Interviewer: The target is bacterial Dopa 4,5-dioxygenase: MPHFPDYHAHVYFDPEEAEEAGALCKAMKDSLGIAMGRVHSRPVGPHPRGSCQMTIPADRIGEALEWMMLNRGRFTVFCHGNSGNDLADHTAHVMWLGPSEALDISQFLPR

The starting antibody Fv, numbered sequentially along each chain, is: VH: QVQLVQSGAEVKKPGASVKVSCKGSGYDIAKHYMHWVRQAPGQRLEWIGEIYAKLNIIKYNQKFKGRVTLTVDISASTAYMELSSLRSEDTAVYYCARPDFENEEEGVGIWGQGTLVTVSS VL: DVVMTQSPLSLPVTPGEPASISCRSSQSLLDDYDDNLLNWYLQKPGQSPQLLIYGDSYRASGVPDRFSGSGSGTDFTLKISRVEAEDVGVYYCMQDLPGPYTFGQGTKVEIK

Predicted starting complex, target first:
Amino acid sequence: MPHFPDYHAHVYFDPEEAEEAGALCKAMKDSLGIAMGRVHSRPVGPHPRGSCQMTIPADRIGEALEWMMLNRGRFTVFCHGNSGNDLADHTAHVMWLGPSEALDISQFLPR
Amino acid sequence: QVQLVQSGAEVKKPGASVKVSCKGSGYDIAKHYMHWVRQAPGQRLEWIGEIYAKLNIIKYNQKFKGRVTLTVDISASTAYMELSSLRSEDTAVYYCARPDFENEEEGVGIWGQGTLVTVSS
Amino acid sequence: DVVMTQSPLSLPVTPGEPASISCRSSQSLLDDYDDNLLNWYLQKPGQSPQLLIYGDSYRASGVPDRFSGSGSGTDFTLKISRVEAEDVGVYYCMQDLPGPYTFGQGTKVEIK
Repeated sequence: MPHFPDYHAHVYFDPEEAEEAGALCKAMKDSLGIAMGRVHSRPVGPHPRGSCQMTIPADRIGEALEWMMLNRGRFTVFCHGNSGNDLADHTAHVMWLGPSEALDISQFLPR
Repeated sequence: QVQLVQSGAEVKKPGASVKVSCKGSGYDIAKHYMHWVRQAPGQRLEWIGEIYAKLNIIKYNQKFKGRVTLTVDISASTAYMELSSLRSEDTAVYYCARPDFENEEEGVGIWGQGTLVTVSS
Repeated sequence: DVVMTQSPLSLPVTPGEPASISCRSSQSLLDDYDDNLLNWYLQKPGQSPQLLIYGDSYRASGVPDRFSGSGSGTDFTLKISRVEAEDVGVYYCMQDLPGPYTFGQGTKVEIK
């Protein structure tokens, strides 16, 4: 039984790059058959820049990581497992393709 | 600033082929999807296919399977749609179009001016 | 293929009055994120289509706020709160689920 049923990969981009990054995410969806979220041109949630989320099933994570290594180019990708614990998923269960960036995790902290 | 400019109108006979060009300016044509859509007189819009030249990802509407070829000449910043074995029902205005970078979705927001292709004997 | 059905097919309007266009899909347009993959286009006479609404309810850049979209799953509505003379043309809904994109038949909006 996998600890992470699926993963999120967030492709980060600056506002002027939104369409190029969205096309990259669509190419990933078209190549791998994985789900693609909306392209957000401004920061949403914990994300420091514009982002687009891909949802990757656990049995596709190896293939998806290889695809991103080959094709992401200059785009930083924040990838994390989904355990049901949002704080851990954004602090401990993480990997970065490219330079890491600071996340706003305040929404996940205990009150 | 993104513009799509298409080649001029064409008149063809049944059985011939047509190749419509779409020159993109203001962006890198290889790193964005290009869509092709047509509209026959009095008919609804019809999606033909799409191409992502960077990775050579090409999808066709199954209706056109075997008759349509999408290509991109990256150095000329120009996309092409070639339709072979033309029939009279292929008479339509053909559009190239791409997603607008101001949209957060795959909605196709930037369109060429259209190319009328007339197929008559 | 997903079948898109619009009603009415012809909509004569008086300027200043509201207008409403219906679009129905043969299957749910919700994606894995509960977003509706439904777009609205306007094609003015002699022009290329222009995007009005994407994602069911989001206005494209430069589209006046008198245009609004709403719906759920298979039933969608485009509303124009006060029709202006410049709003004449043919309105199309379009779905962008994976597979071939498909359009509705169009709704011709014209001044009475």

All structures and outcomes here are computed rather than measured, with each effect drawn from comparing predicted interfaces.

What does VH H32R/R98Y with VL G55K do?

Designer: By the model, it is about as likely to bind as the start, which stays. VH Arg32 keeps target Glu19 but loses Glu20, VH Tyr98 only grazes Glu19, and VL Lys55 puts a positive charge near target Arg38. New CDR-H3 contacts may offset these costs.

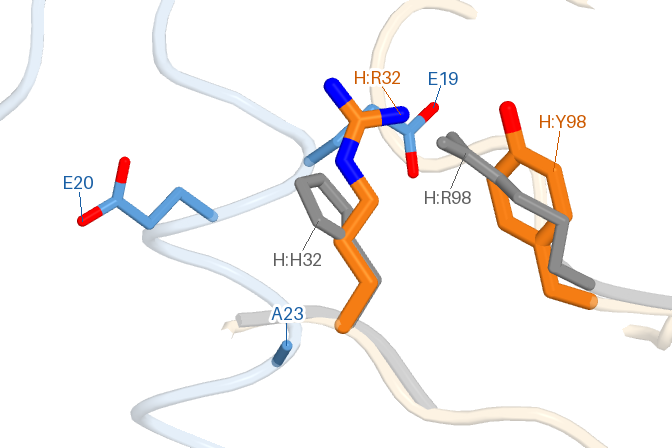
VH H32R/R98Y by target Glu19, Glu20 and Ala23, with old side chains gray, new ones orange and target residues blue. These views use one predicted model apiece and draw its polar contacts as dashes; the discussion ignores those that don't recur across predictions.

Interviewer: And VH K59Y/P99N with VL Y33W?

Designer: Binding is predicted to be far less likely. Originally, VH Lys59 forms a salt bridge with target Asp30, and VL Tyr33 hydrogen-bonds to target Gln53 and Thr55. The mutant cannot be placed reliably, so the cause is unclear.

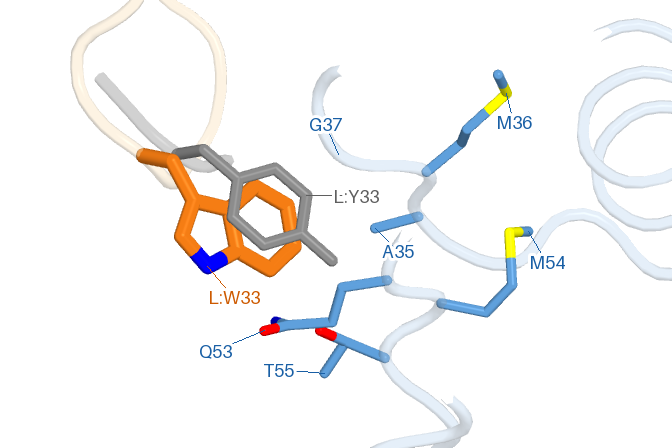
VL Y33W laid onto the earlier pose, near target Ala35 to Gly37 and Gln53 to Thr55.

Interviewer: What about VH Y52F/L55Y/D100N?

Designer: The model finds it less likely to bind. The pose shifts: VH residue 55, in CDR-H2, leaves target Trp67 and Asn71 for Ala23, Leu24 and Ala27, while VH Phe52 slides toward target Glu19 and Glu20. Tyrosine may be too bulky for the leucine's site.

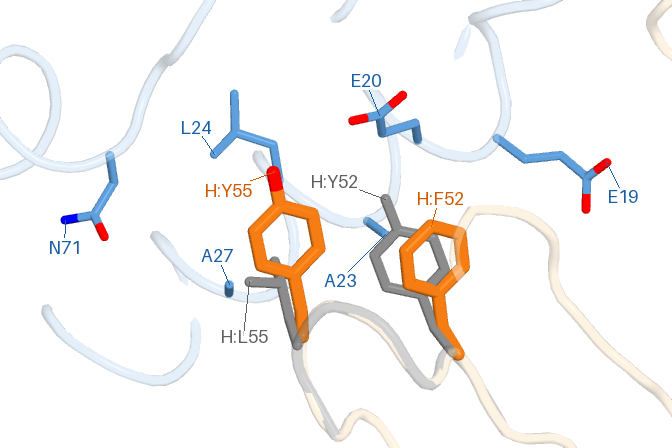
VH Y52F/L55Y near target Glu20, Ala23, Ala27 and Asn71, with the old binder laid onto the new pose.

Interviewer: VH K31V alone?

Designer: More likely to bind, by the model, so it becomes the best design so far. In CDR-H1, the lysine pairs with target Glu20 but sits near target Arg74. Valine still rests against Glu20, suggesting that relief from repulsion outweighs the lost salt bridge.

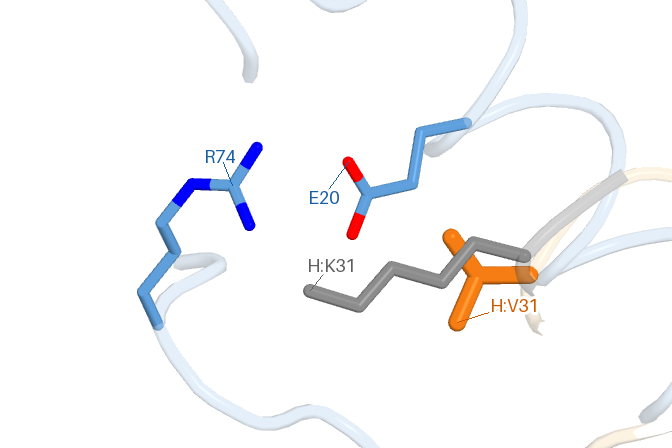
VH K31V beside target Glu20 and Arg74.

Interviewer: On that background, VH Y33F/F101M with VL P98L?

Designer: Its predicted chance of binding falls sharply. Without the hydroxyl, VH Phe33 loses the hydrogen bonds to target Asp30 and the Ala27 backbone. VH Met101 keeps target Glu19 but gives up Ala18, Gly22 and Val39. Either loss could matter.

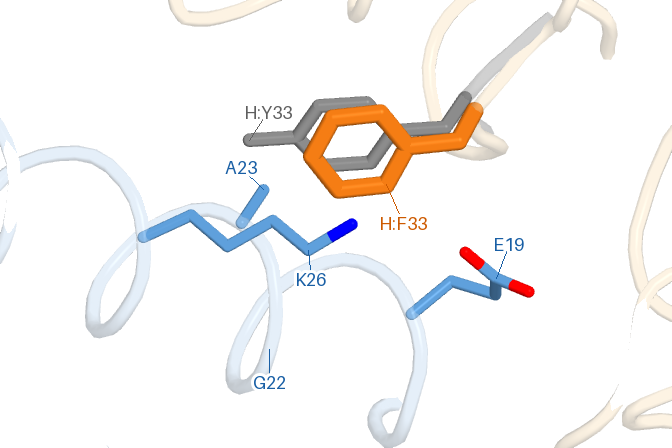
VH Y33F near target Ala23 and Lys26, with the old binder laid onto the new pose.

Interviewer: How does VH E102K/N103L with VL Y58F fare?

Designer: The model rates it more likely to bind, and all three substitutions carry forward. VH residue 102, previously without a stable contact, now forms a salt bridge with target Glu19, so the charge reversal plausibly suits this acidic patch. VH Leu103 makes no lasting contact, and VL Phe58 still lies against target Arg38.

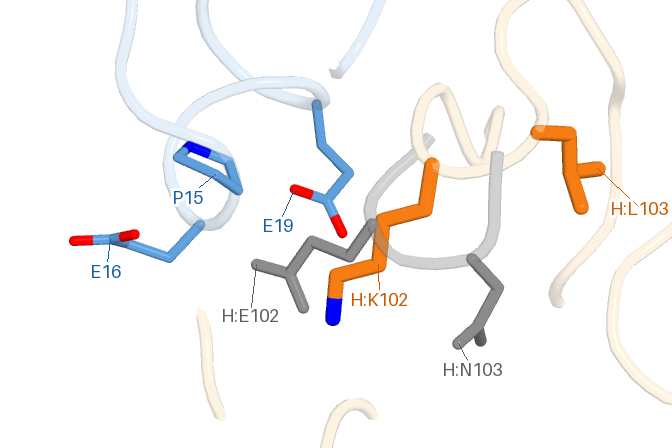
VH E102K/N103L by target Pro15, Glu16 and Glu19.

Interviewer: And VH E104F?

Designer: The predicted likelihood of binding hardly moves, so it is left out. The glutamate touches target His40, whereas the ring reaches Ala18, Glu19 and Val39, apparently an even trade.

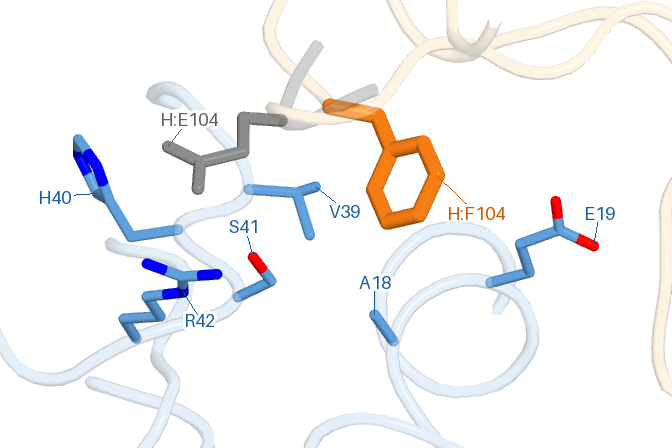
VH E104F among target Ala18, Glu19, Val39 and His40.

Interviewer: What of VH L55S with VL Y33N/Y101W?

Designer: Less likely to bind, by the model. VH Ser55 trades packing against target Trp67 and Asn71 for a hydrogen bond to Asn71. The shorter VL Asn33 bonds to target Met36 and Arg38 instead of Gln53 and Thr55, and VL Trp101 loses the hydrogen bond to target Lys26.

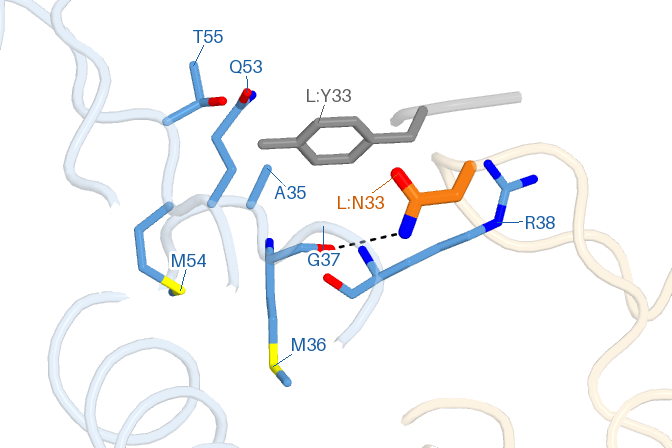
VL Y33N near target Met36, Arg38, Gln53 and Thr55.

Interviewer: VH D100N/V108K with VL F58Y?

Designer: Binding becomes more likely in the model, making this the best design so far. VH Asn100 removes a negative charge near target Glu19, and VH Lys108 gains a hydrogen bond to Glu19 through its own backbone. The restored VL Tyr58 adds a hydrogen bond to target Arg38. Any of these may contribute.

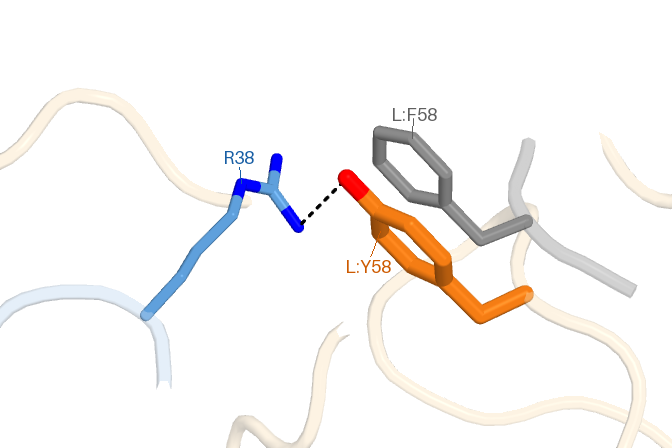
VL F58Y beside target Arg38.

Interviewer: What does VH A30K/V31K with VL D35N do?

Designer: It is far less likely to bind, by the model. VH Lys30 finds no steady partner, and VH Lys31 again pairs with target Glu20 while approaching Arg74. Neutral VL Asn35 loses the salt bridge to target Arg38, which may compound that repulsion.

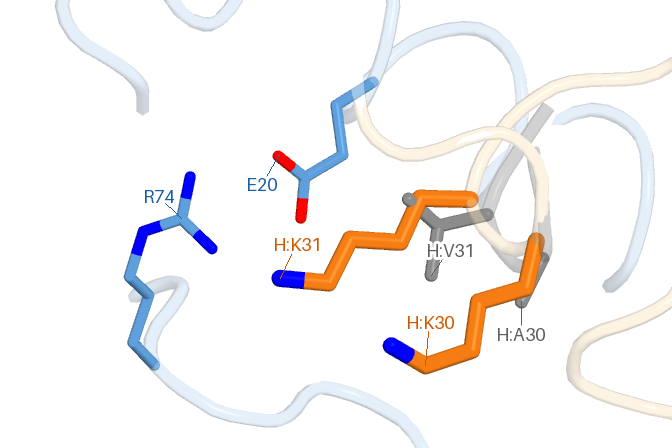
VH A30K/V31K by target Glu20 and Arg74.

Interviewer: And VH V31S?

Designer: The model sees essentially no change, and valine stays. Serine also touches target Glu20, so being small and uncharged seems more important here than being hydrophobic.

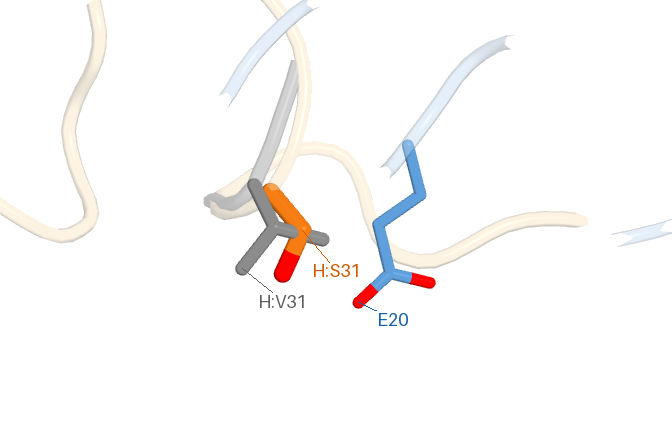
VH V31S beside target Glu20.

Interviewer: How about VH L55F with VL D31M/D35P?

Designer: The prediction makes binding much less likely. VH Phe55 keeps target Trp67 and Asn71 and adds Leu24 and Ala27. However, VL Pro35 cannot form the salt bridge to target Arg38, VL Met31 has no stable contact, and VH Lys102 comes off target Gly37 and Arg38. Losses along that target loop may dominate.

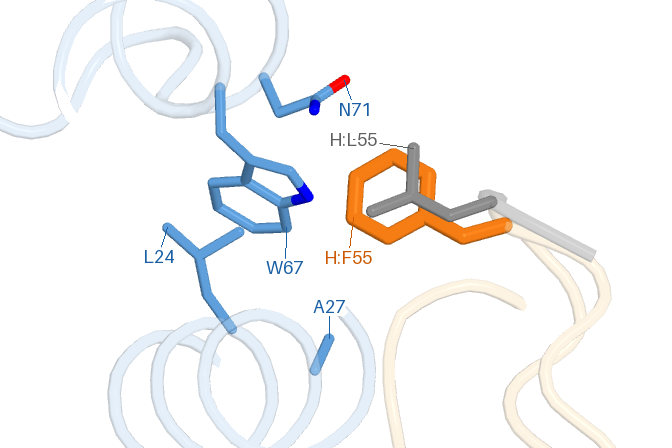
VH L55F among target Leu24, Ala27, Trp67 and Asn71.

Interviewer: VH V31W/L55D/G107S?

Designer: Far less likely to bind, the model says. The antibody docks differently, with VH Trp31 on target Pro43 rather than Glu20, and VH Asp55 paired with target Arg42. A charge may be unwelcome at the old site beside target Trp67, though this mutant does not isolate that.

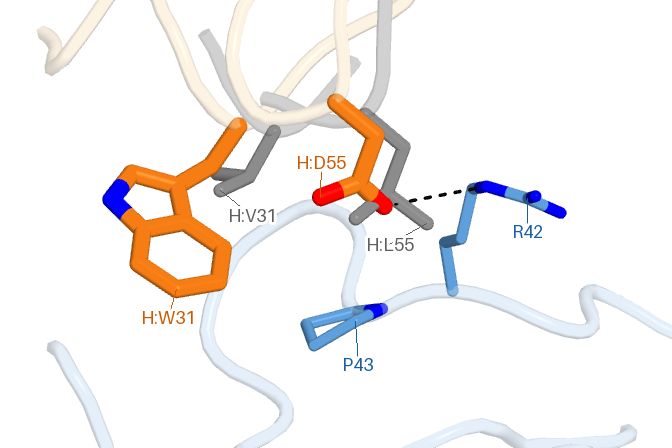
VH V31W/L55D near target Arg42 and Pro43, with the old binder laid onto the new pose.

Interviewer: What about VL Y33H alone?

Designer: It is predicted to be about as likely to bind, and is not kept. Histidine stays on target Met36 and Gly37 but loses the hydrogen bonds to Gln53 and Thr55. Those may be dispensable, or a new salt bridge from VL Asp32 to target Lys29 may compensate.

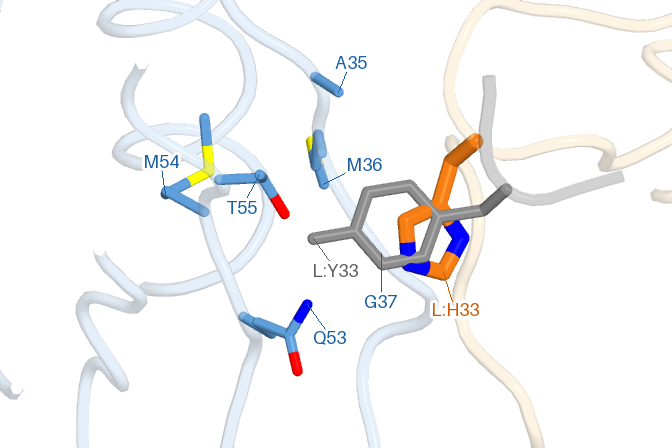
VL Y33H by target Met36, Gly37, Gln53 and Thr55.

Interviewer: And VH Y52W/I57A/E104I?

Designer: The modelled chance of binding drops steeply. VH Trp52 adds target Leu24, but VH Ala57 no longer reaches target Ala27, and VH Ile104 loses the hydrogen bond to target His40. VH Tyr33 also loses its bonds to target Ala27 and Asp30, suggesting a disturbed fit along the helix.

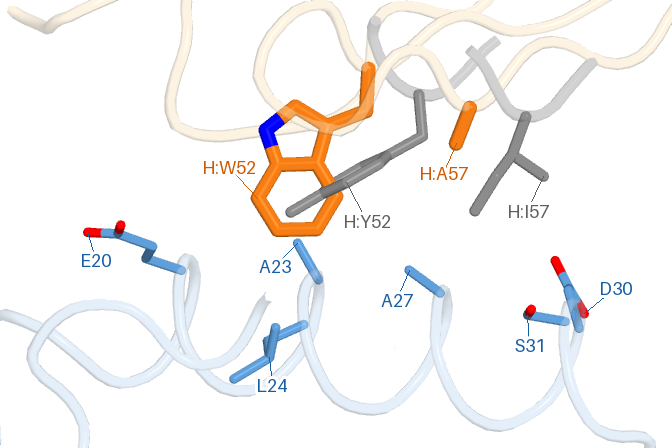
VH Y52W/I57A near target Ala23, Leu24, Ala27 and Asp30.

Interviewer: What does VH V31R/L55H with VL D35N give?

Designer: A mutant far less likely to bind, by the model. In a different pose, VH Arg31 moves from target Glu20 to Asp104, VH His55 from target Trp67 to Arg42, and VL Asn35 from target Arg38 to Lys29. The contacts do not reveal which substitution drives the move.

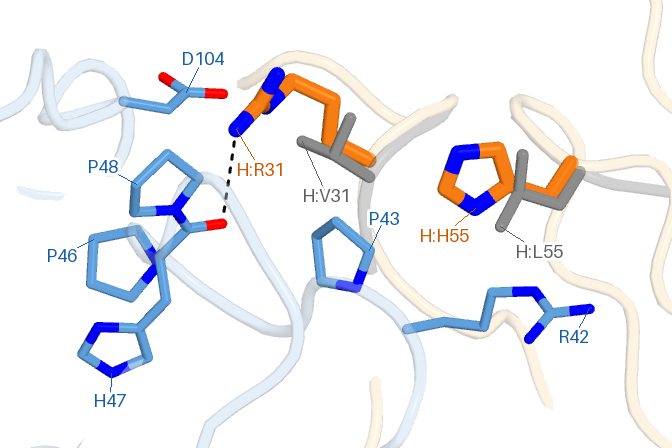
VH V31R/L55H near target Arg42 and Asp104, with the old binder laid onto the new pose.

Interviewer: Which design is best overall?

Designer: The one with VH K31V/D100N/E102K/N103L/V108K and the original VL. It has a confidently predicted interface and, by the model, is far more likely to bind than the start: VH: QVQLVQSGAEVKKPGASVKVSCKGSGYDIAVHYMHWVRQAPGQRLEWIGEIYAKLNIIKYNQKFKGRVTLTVDISASTAYMELSSLRSEDTAVYYCARPNFKLEEEGKGIWGQGTLVTVSS VL: DVVMTQSPLSLPVTPGEPASISCRSSQSLLDDYDDNLLNWYLQKPGQSPQLLIYGDSYRASGVPDRFSGSGSGTDFTLKISRVEAEDVGVYYCMQDLPGPYTFGQGTKVEIK

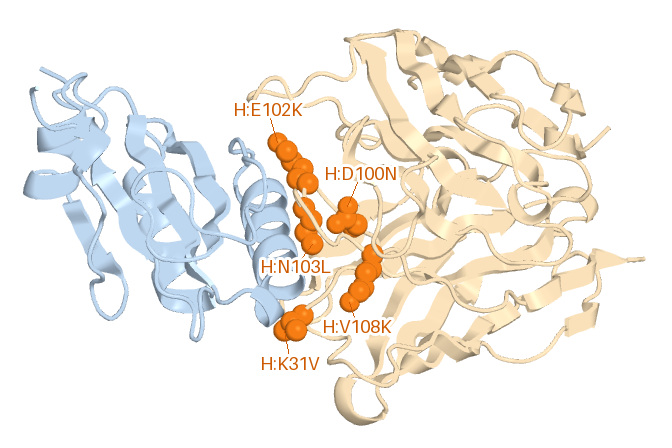
The final complex, with the target pale blue, the binder pale orange and side chains that differ from the start as orange spheres.

Interviewer: So what does this target want from a binder?

Designer: Near its acidic Glu19 and Glu20, the predictions favor a small, neutral VH residue 31 and a less negative CDR-H3. The CDR-H3 substitutions come in groups, so none earns sole credit. Their roles also shift: in the final design, VH Leu103 and Lys108 meet target Glu19, while VH Lys102 lies along target Met36 to Val39.

On the target helix from Ala23 to Asp30, they favor hydrogen-bonding VH Tyr33, packing from VH Tyr52, Ile57 and Phe101, and positive VH Lys59. Target Trp67 appears to suit the medium-sized, hydrophobic VH Leu55, and target Arg38 suits acidic VL Asp35 beside aromatic VL Tyr58. VL residue 33 accepts tyrosine or histidine.

The predictions argue against lysine at VH 31, despite its salt bridge. Every mutant replacing VH Tyr33, Tyr52 or Leu55, or VL Asp35, is also predicted less likely to bind, though always with other substitutions present.